Client: The target is a small protein listed as a chaperone, possibly just one domain of it: MEQNAAERAAKAAGGQSALARVLGCTPQNVQRWCATGRVPAERVIPVEQATGVSRHDLRPDLYPDETSKAA

The site is a group of helices and their adjoining loops. My starting binder is a nanobody, numbered sequentially rather than by an antibody scheme: QVQLQESGGGLVQAGGSLRLSCAASGTISRRNVTGWYRQAPGKERELVASILANGGPIYADSVKGRFTISRDNAKNTVYLQMNSLKPEDTAVYYCAVIQTGSRGRSSFYEYWGQGTQVTVSS

This is the structural model for those sequences.
Amino acid sequence: MEQNAAERAAKAAGGQSALARVLGCTPQNVQRWCATGRVPAERVIPVEQATGVSRHDLRPDLYPDETSKAA
Amino acid sequence: QVQLQESGGGLVQAGGSLRLSCAASGTISRRNVTGWYRQAPGKERELVASILANGGPIYADSVKGRFTISRDNAKNTVYLQMNSLKPEDTAVYYCAVIQTGSRGRSSFYEYWGQGTQVTVSS
Repeated sequence: MEQNAAERAAKAAGGQSALARVLGCTPQNVQRWCATGRVPAERVIPVEQATGVSRHDLRPDLYPDETSKAA
Repeated sequence: QVQLQESGGGLVQAGGSLRLSCAASGTISRRNVTGWYRQAPGKERELVASILANGGPIYADSVKGRFTISRDNAKNTVYLQMNSLKPEDTAVYYCAVIQTGSRGRSSFYEYWGQGTQVTVSS
């Protein structure tokens, strides 16, 4: 699967503009995240909460395993 | 494996109402995104309404204020109440469940129903 986690999050929310509206940010922000594959640290949990895309997939450098979700 | 069955479509006059149901068989987590999409002839499938993983509903601007999505977890069923219907709401309506797994980068599954026709006459 060539889709990065930001792209999966946008698709799950119904598109880049839909995700942006849910998060209260611009569609250009979401487009940038999809292009870079990097969701800003402060957006990771809100994106996970809205879309079900795991924080571990969104930013594995910040959330390296499943035990982080349980803590 | 999720199987989805839509019902409740039909022919209705403009200004009328319909309630669509989507019964799911198999396991659906409350954290899965569930929603309704529609596709009119010659058009691309578009989002109508969705219940996000955090439980918040979202709506397309064209239906906001007229349509209400809801979910009955006990019945494993998603509903779309459609009021004040307009001819431009005519489309095949599809129920969808999107599972986004936490255990791997490729855990992304889309499940779709067969669709139910909604026709709004003027």

Consultant: Every structure and binding outcome here is a computed prediction, with no assay behind it. Mutations are always in the binder, and each design is built from and compared with the working design, the best so far.

Client: Binder N54, in CDR2, rests against target Q49 and A50, with a backbone hydrogen bond to Q49. G101, in CDR3, has no steady contact. Would N54G with G101D lose grip?

Consultant: Yes, its predicted grip loosens, and no reliable pose emerges. Glycine may leave that bonded stretch too flexible, though G101D could equally be responsible.

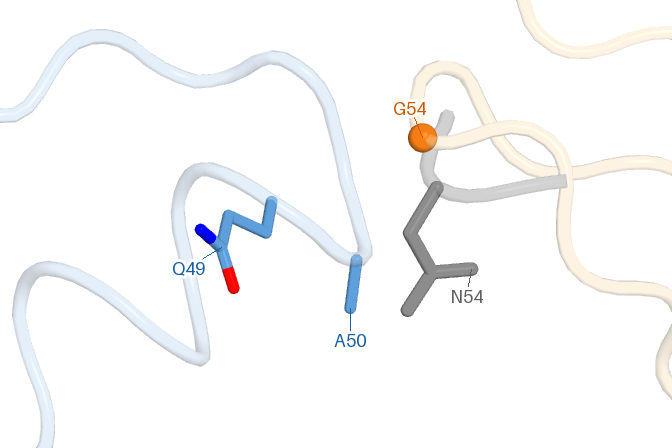
N54G beside target Q49 and A50, with old side chains gray, new ones orange and target residues blue in the close-ups. These views use one predicted model apiece and draw its polar contacts as dashes; some don't hold up in repeat predictions, and the text doesn't count them.

Client: I58, in CDR2, grazes target A13 and V22, while F108, in CDR3, lies against R8 and K11. How does predicted affinity change with I58D and F108Y?

Consultant: It rises sharply, making this the working design. D58 forms a salt bridge with target R21 and sits against V22; Y108 keeps the R8 contact. Binder D61 gives up its own bridge to R21, and N54 its A50 contact. A better-placed partner for the arginine plausibly drives the gain, though neither mutation is isolated.

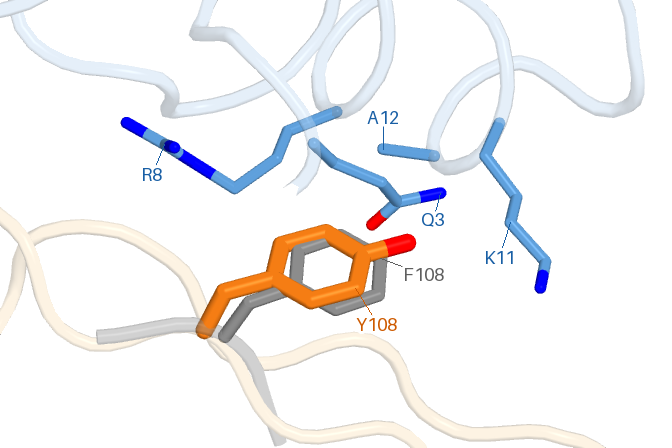
F108Y with target Q3, R8, K11 and A12.

Client: In CDR2, L52 nestles against target V22 and A50, and Y59 has a backbone hydrogen bond to R21. Would L52F with Y59F outcompete the working design?

Consultant: No, it is predicted to lose. F52 additionally reaches A13 and binder R31 gains a salt bridge with target E48, but F59 has no steady contact and D58 leaves V22. The larger ring may nudge CDR2 out of position.

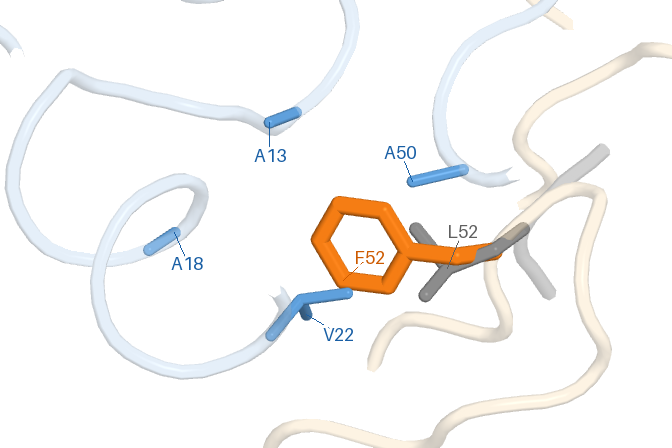
L52F among target A13, A18, V22 and A50.

Client: I'm thinking about L52H with S106T. L52 covers target V22 and A50; S106, in CDR3, has a backbone hydrogen bond to target D57. Worth it?

Consultant: Probably not; binding is predicted to fall steeply, with no dependable pose. Polar histidine likely suits that nonpolar patch poorly, though threonine's branch could also disturb CDR3.

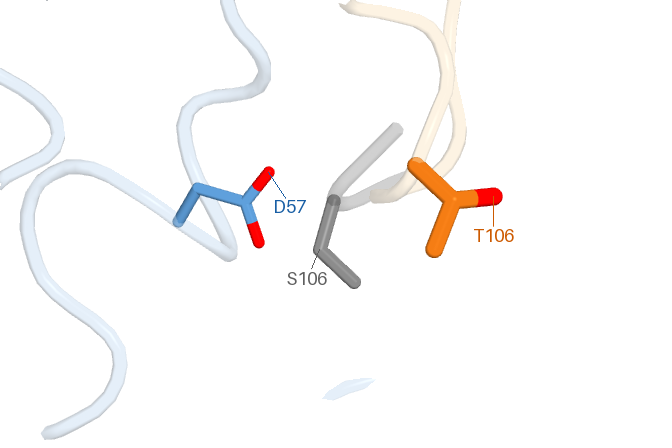
S106T near target D57.

Client: D58 pairs with target R21 and touches V22, and Y108 leans on R8. Would D58N with Y108F loosen the grip?

Consultant: Yes, in the prediction. N58 keeps V22 and hydrogen-bonds to R21 and the A13 backbone, while F108 touches R8 and K11. Binder D61 regains its bridge to R21. Even so, a neutral amide seems a poorer partner for arginine than a carboxylate at 58.

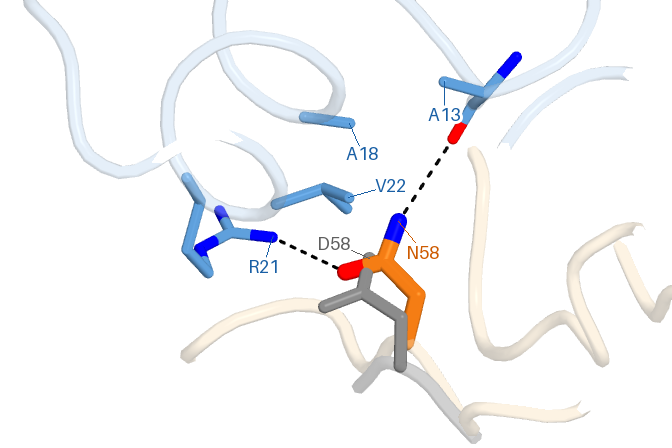
D58N with target A13, A18, R21 and V22.

Client: R30 and N32, in CDR1, make no steady target contact. Describe the change in predicted affinity from R30S with N32D.

Consultant: Predicted affinity rises, and both carry forward. Neither new residue engages the target, so contacts don't explain it. Lowering the binder's positive charge might help near a site bearing several basic residues.

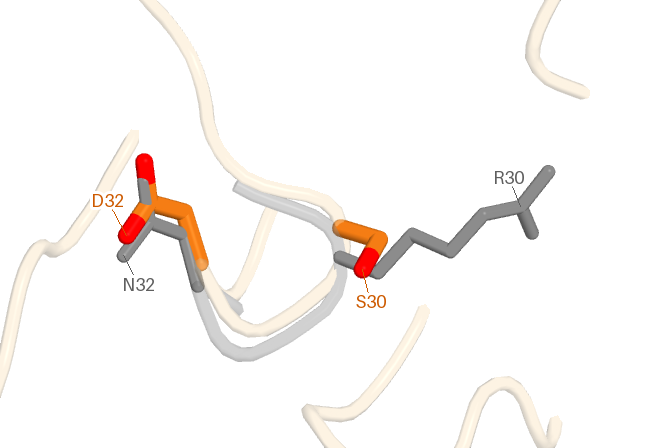
R30S and N32D, with no target residue close enough to draw.

Client: D32 is clear of the target, while D58 holds R21 and touches V22. Would D32Y with D58L beat the working design?

Consultant: No, it is expected to lose badly, and its placement is uncertain. Both mutations remove a negative charge, and leucine cannot form the R21 salt bridge, which is the likelier cost.

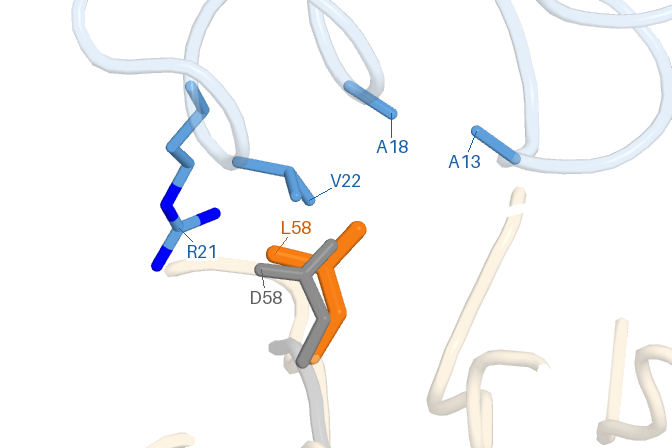
D58L beside target A13, A18, R21 and V22.

Client: L52 sits against target V22 and A50, and R105, in CDR3, forms a salt bridge with target E2. Is L52I with R105H worth making?

Consultant: Probably not; predicted binding drops heavily, without a trustworthy pose. Isoleucine branches nearer the backbone and may fit poorly, while histidine is shorter than arginine and mostly neutral. Either could matter.

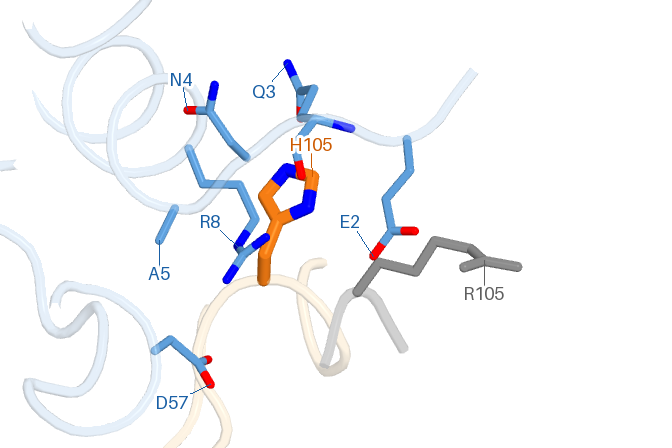
R105H laid onto the earlier design's pose, with target E2, R8 and D57.

Client: N54 contacts target Q49 and bonds to its backbone; I98, in CDR3, rests on A12. Would N54F with I98V lose grip?

Consultant: Yes, the modelled grip loosens greatly. F54 and V98 keep those same contacts, so the cause isn't evident. An exposed ring at 54 or a less snug fit at 98 might contribute.

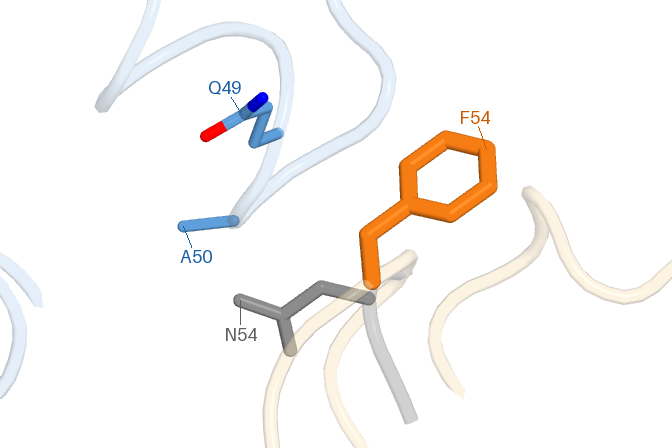
N54F with target Q49 and A50.

Client: D58 engages target R21 and V22, and Y108 lies along R8. What happens to predicted affinity with D58L and Y108S?

Consultant: It falls a long way. L58 retains V22 but loses the salt bridge, and S108 only brushes R8. Losing both a charge pair and a broad aromatic surface probably explains it.

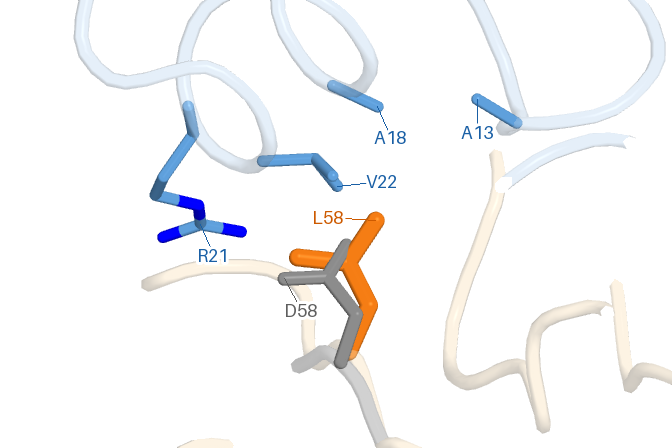
D58L with target A13, A18, R21 and V22.

Client: Would N54T with D58S outcompete the working design? N54 bonds to the backbone of target Q49, and D58 meets R21 and V22.

Consultant: No, it is predicted to trail far behind, with no convincing pose. Serine is polar but short and uncharged, so it presumably cannot hold R21 as aspartate does. Threonine's share is unknown.

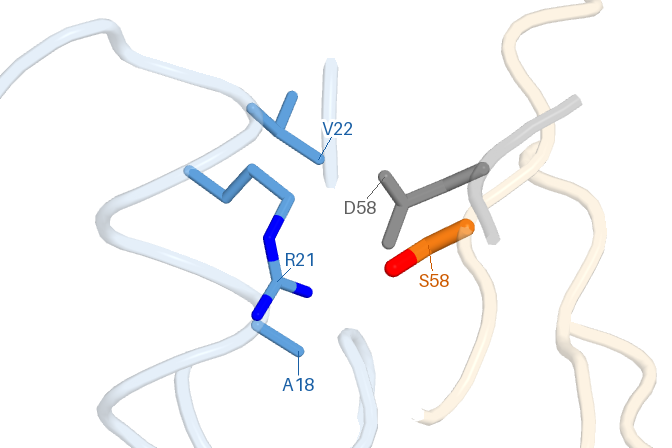
D58S near target A18, R21 and V22.

Client: In CDR2, S50 skims target A13, and L52 contacts V22 and A50. Is S50G with L52V worth it?

Consultant: Probably not; a large fall in binding is predicted, and the pose is unresolved. Valine may be too short to span the patch, and glycine may loosen the supporting strand.

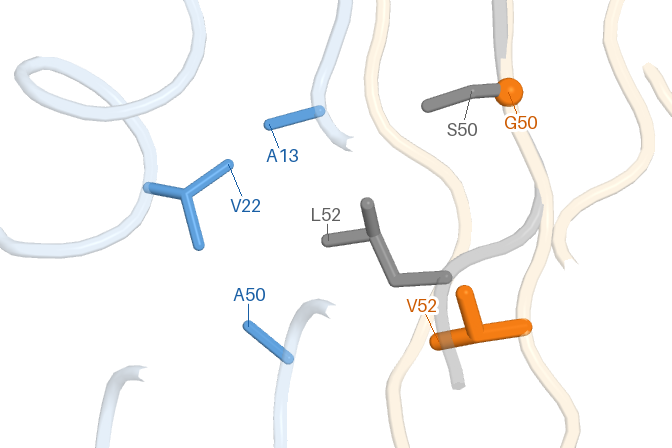
L52V and S50G laid onto the earlier design's pose, with target A13, V22 and A50.

Client: With N54 against target Q49 and D58 against R21 and V22, would switching to N54T and D58K weaken the grip?

Consultant: Yes, severely by prediction, and no pose is credible. Lysine would put a positive charge beside R21, probably turning attraction into repulsion, though N54T again clouds the attribution.

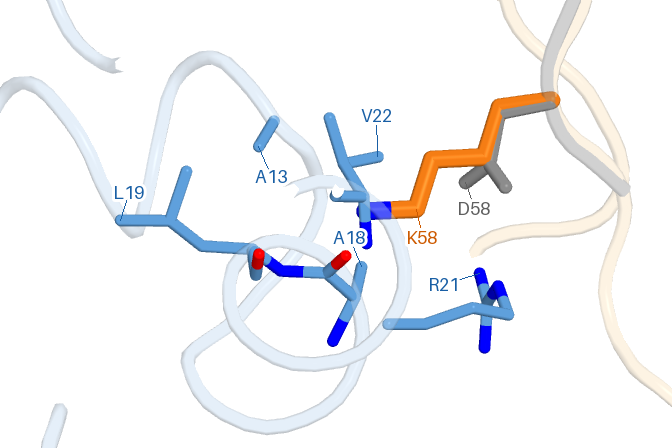
D58K laid onto the earlier design's pose, with target A18, R21 and V22.

Client: Binder P57, in CDR2, has no steady contact, and G104, in CDR3, has a backbone hydrogen bond to target D57. Describe the predicted effect of P57L with G104T.

Consultant: Affinity is predicted to rise, so this becomes the working design. Neither L57 nor T104 touches the target steadily, leaving the gain unexplained by their contacts. Replacing proline might let the backbone next to D58 settle more comfortably.

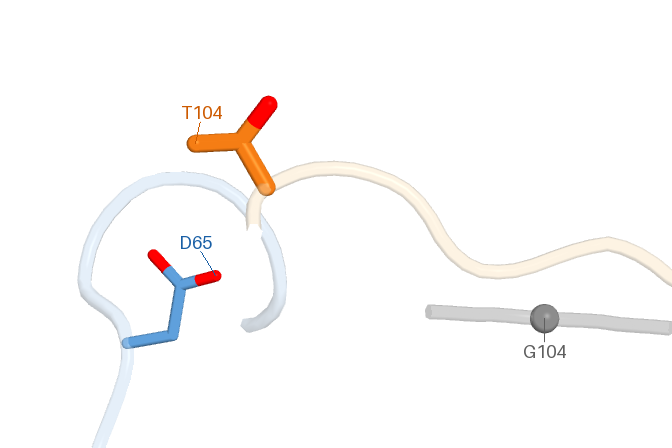
G104T near target D65, with the old binder laid onto the new pose.

Client: L52 lies against target V22 and A50, and S102, in CDR3, just reaches target S54. Would L52F with S102K win out?

Consultant: No, it is expected to lose by a wide margin. F52 adds A13, and K102 still only grazes S54. However, D58 leaves V22, and binder framework residues Y37 and L47 leave target G14. Both F52 designs separate D58 from V22, suggesting the ring wedges the surfaces apart.

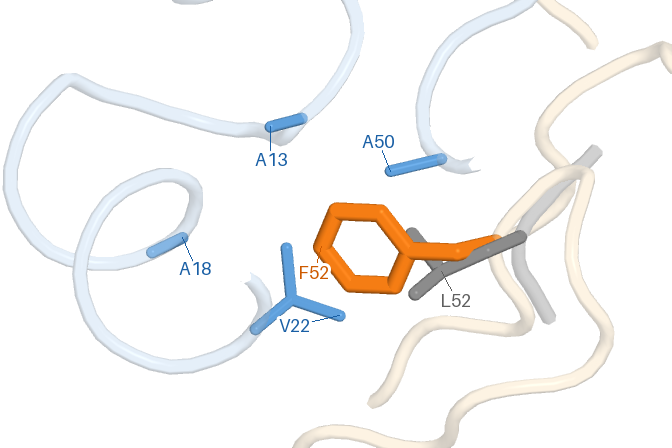
L52F with target A13, A18, V22 and A50.

Client: N54 has its backbone bond and contact with target Q49, and Y108 now covers both R8 and K11. Is N54L with Y108F worthwhile?

Consultant: Probably not; binding is predicted to decline. L54 and F108 preserve those contacts, so they offer no explanation. Both mutations remove polar groups, which may be preferable at a partly exposed position.

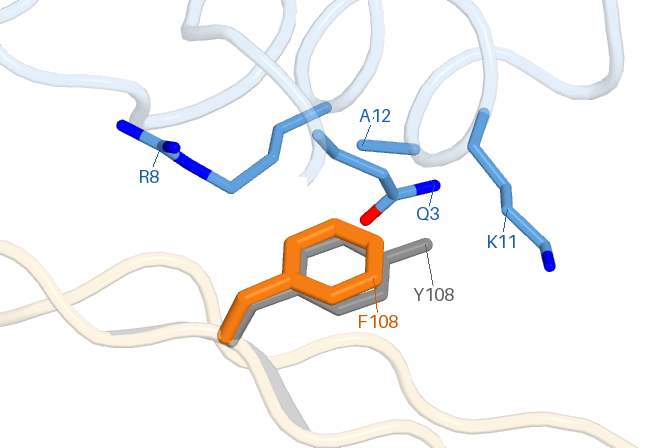
Y108F with target Q3, R8, K11 and A12.

Client: S50 lightly touches target A13, and R103, in CDR3, sits near the like-charged target R55. Would S50V with R103K lose grip?

Consultant: Yes, its computed grip slackens greatly. K103 has no steady contact, V50 grazes A12 and A13, and L52 gains A13, but Y59 loses its backbone bond to R21. Extra bulk at 50 may shift CDR2.

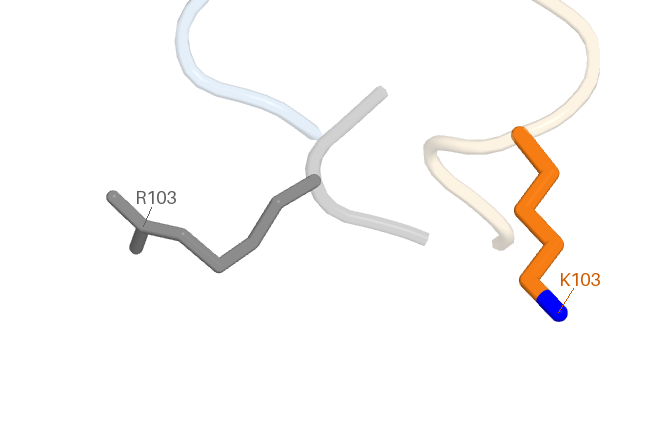
R103K, with the old binder laid onto the new pose and no target residue close enough to draw.

Client: T100, in CDR3, hydrogen-bonds to the backbone of target T51, G52 and V53 and rests on V53. D58 holds R21 and V22. How does predicted affinity respond to D58L with T100F?

Consultant: It plunges, and the binder finds no firm pose. Phenylalanine lacks the hydroxyl for those bonds and may crowd the loop. But every D58L design fares badly, so the cost of T100F itself is uncertain.

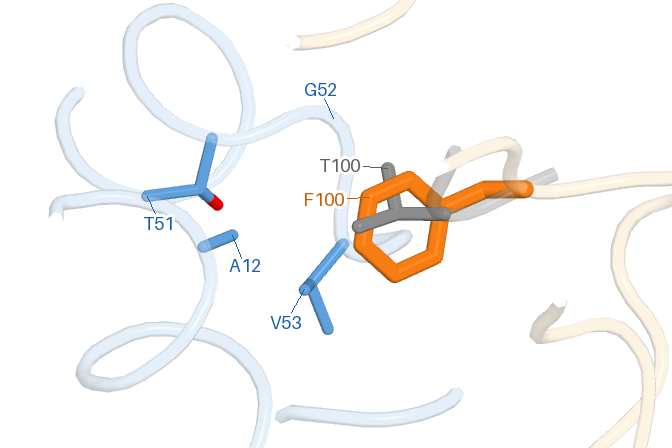
T100F with target A12, T51, G52 and V53.

Client: T104 has no steady contact, and Y108 lies against target R8 and K11. Would T104G with Y108F outcompete the working design?

Consultant: Plausibly not; the predictions are evenly matched, so the working design stays. G104 brushes target R8 and D57, and F108 keeps both contacts. Unless the effects cancel, threonine and the tyrosine hydroxyl matter little. That points tentatively to I58D and P57L for their pairs' gains, and to D58N and N54L for their pairs' losses.

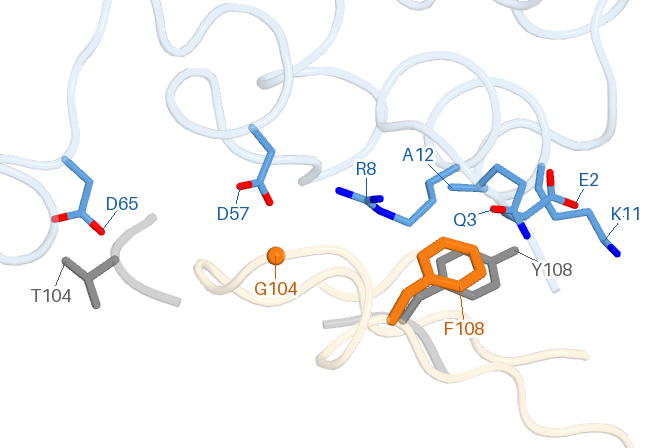
Y108F and T104G with target R8, K11, D57 and D65.

Client: Which design is best overall?

Consultant: The one carrying R30S, N32D, P57L, I58D, G104T and F108Y. It is predicted to bind far better than the start, with a confidently modelled interface: QVQLQESGGGLVQAGGSLRLSCAASGTISSRDVTGWYRQAPGKERELVASILANGGLDYADSVKGRFTISRDNAKNTVYLQMNSLKPEDTAVYYCAVIQTGSRTRSSYYEYWGQGTQVTVSS

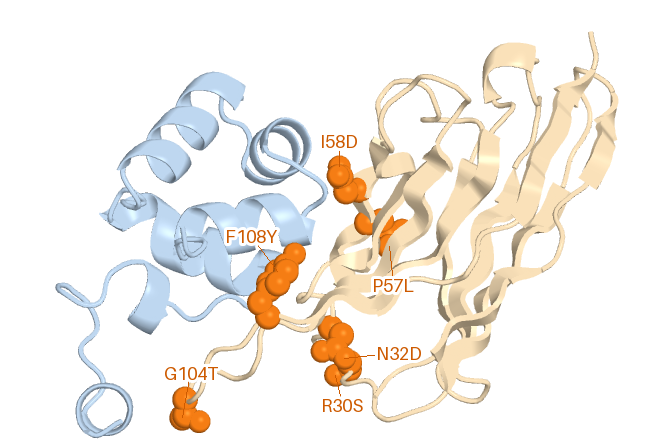
The whole final complex, with target pale blue, binder pale orange and side chains that differ from the start as orange spheres.

Client: What does this target want from a binder?

Consultant: The predictions favor aspartate at binder 58, pairing with target R21, and leucine at 52 against target V22 and A50. Binder A53 and N54 bond to the backbone of target A50 and Q49, and asparagine remains the preferred residue at 54. In CDR3, they favor keeping T100's hydroxyl against the target's T51 to V53 backbone, I98 on A12, an aromatic ring at 108 across R8 and K11, and E110 paired with K11. Binder Y37 and L47 cover target G14. Less positive charge in CDR1 and leucine in place of binder P57 may help indirectly.

They disfavor neutral or positive residues at 58, rings or beta-branched side chains at 52, and replacing S50 or N54. Since mutations come in pairs, those preferences are inferences, and extra contacts alone do not promise better predicted binding.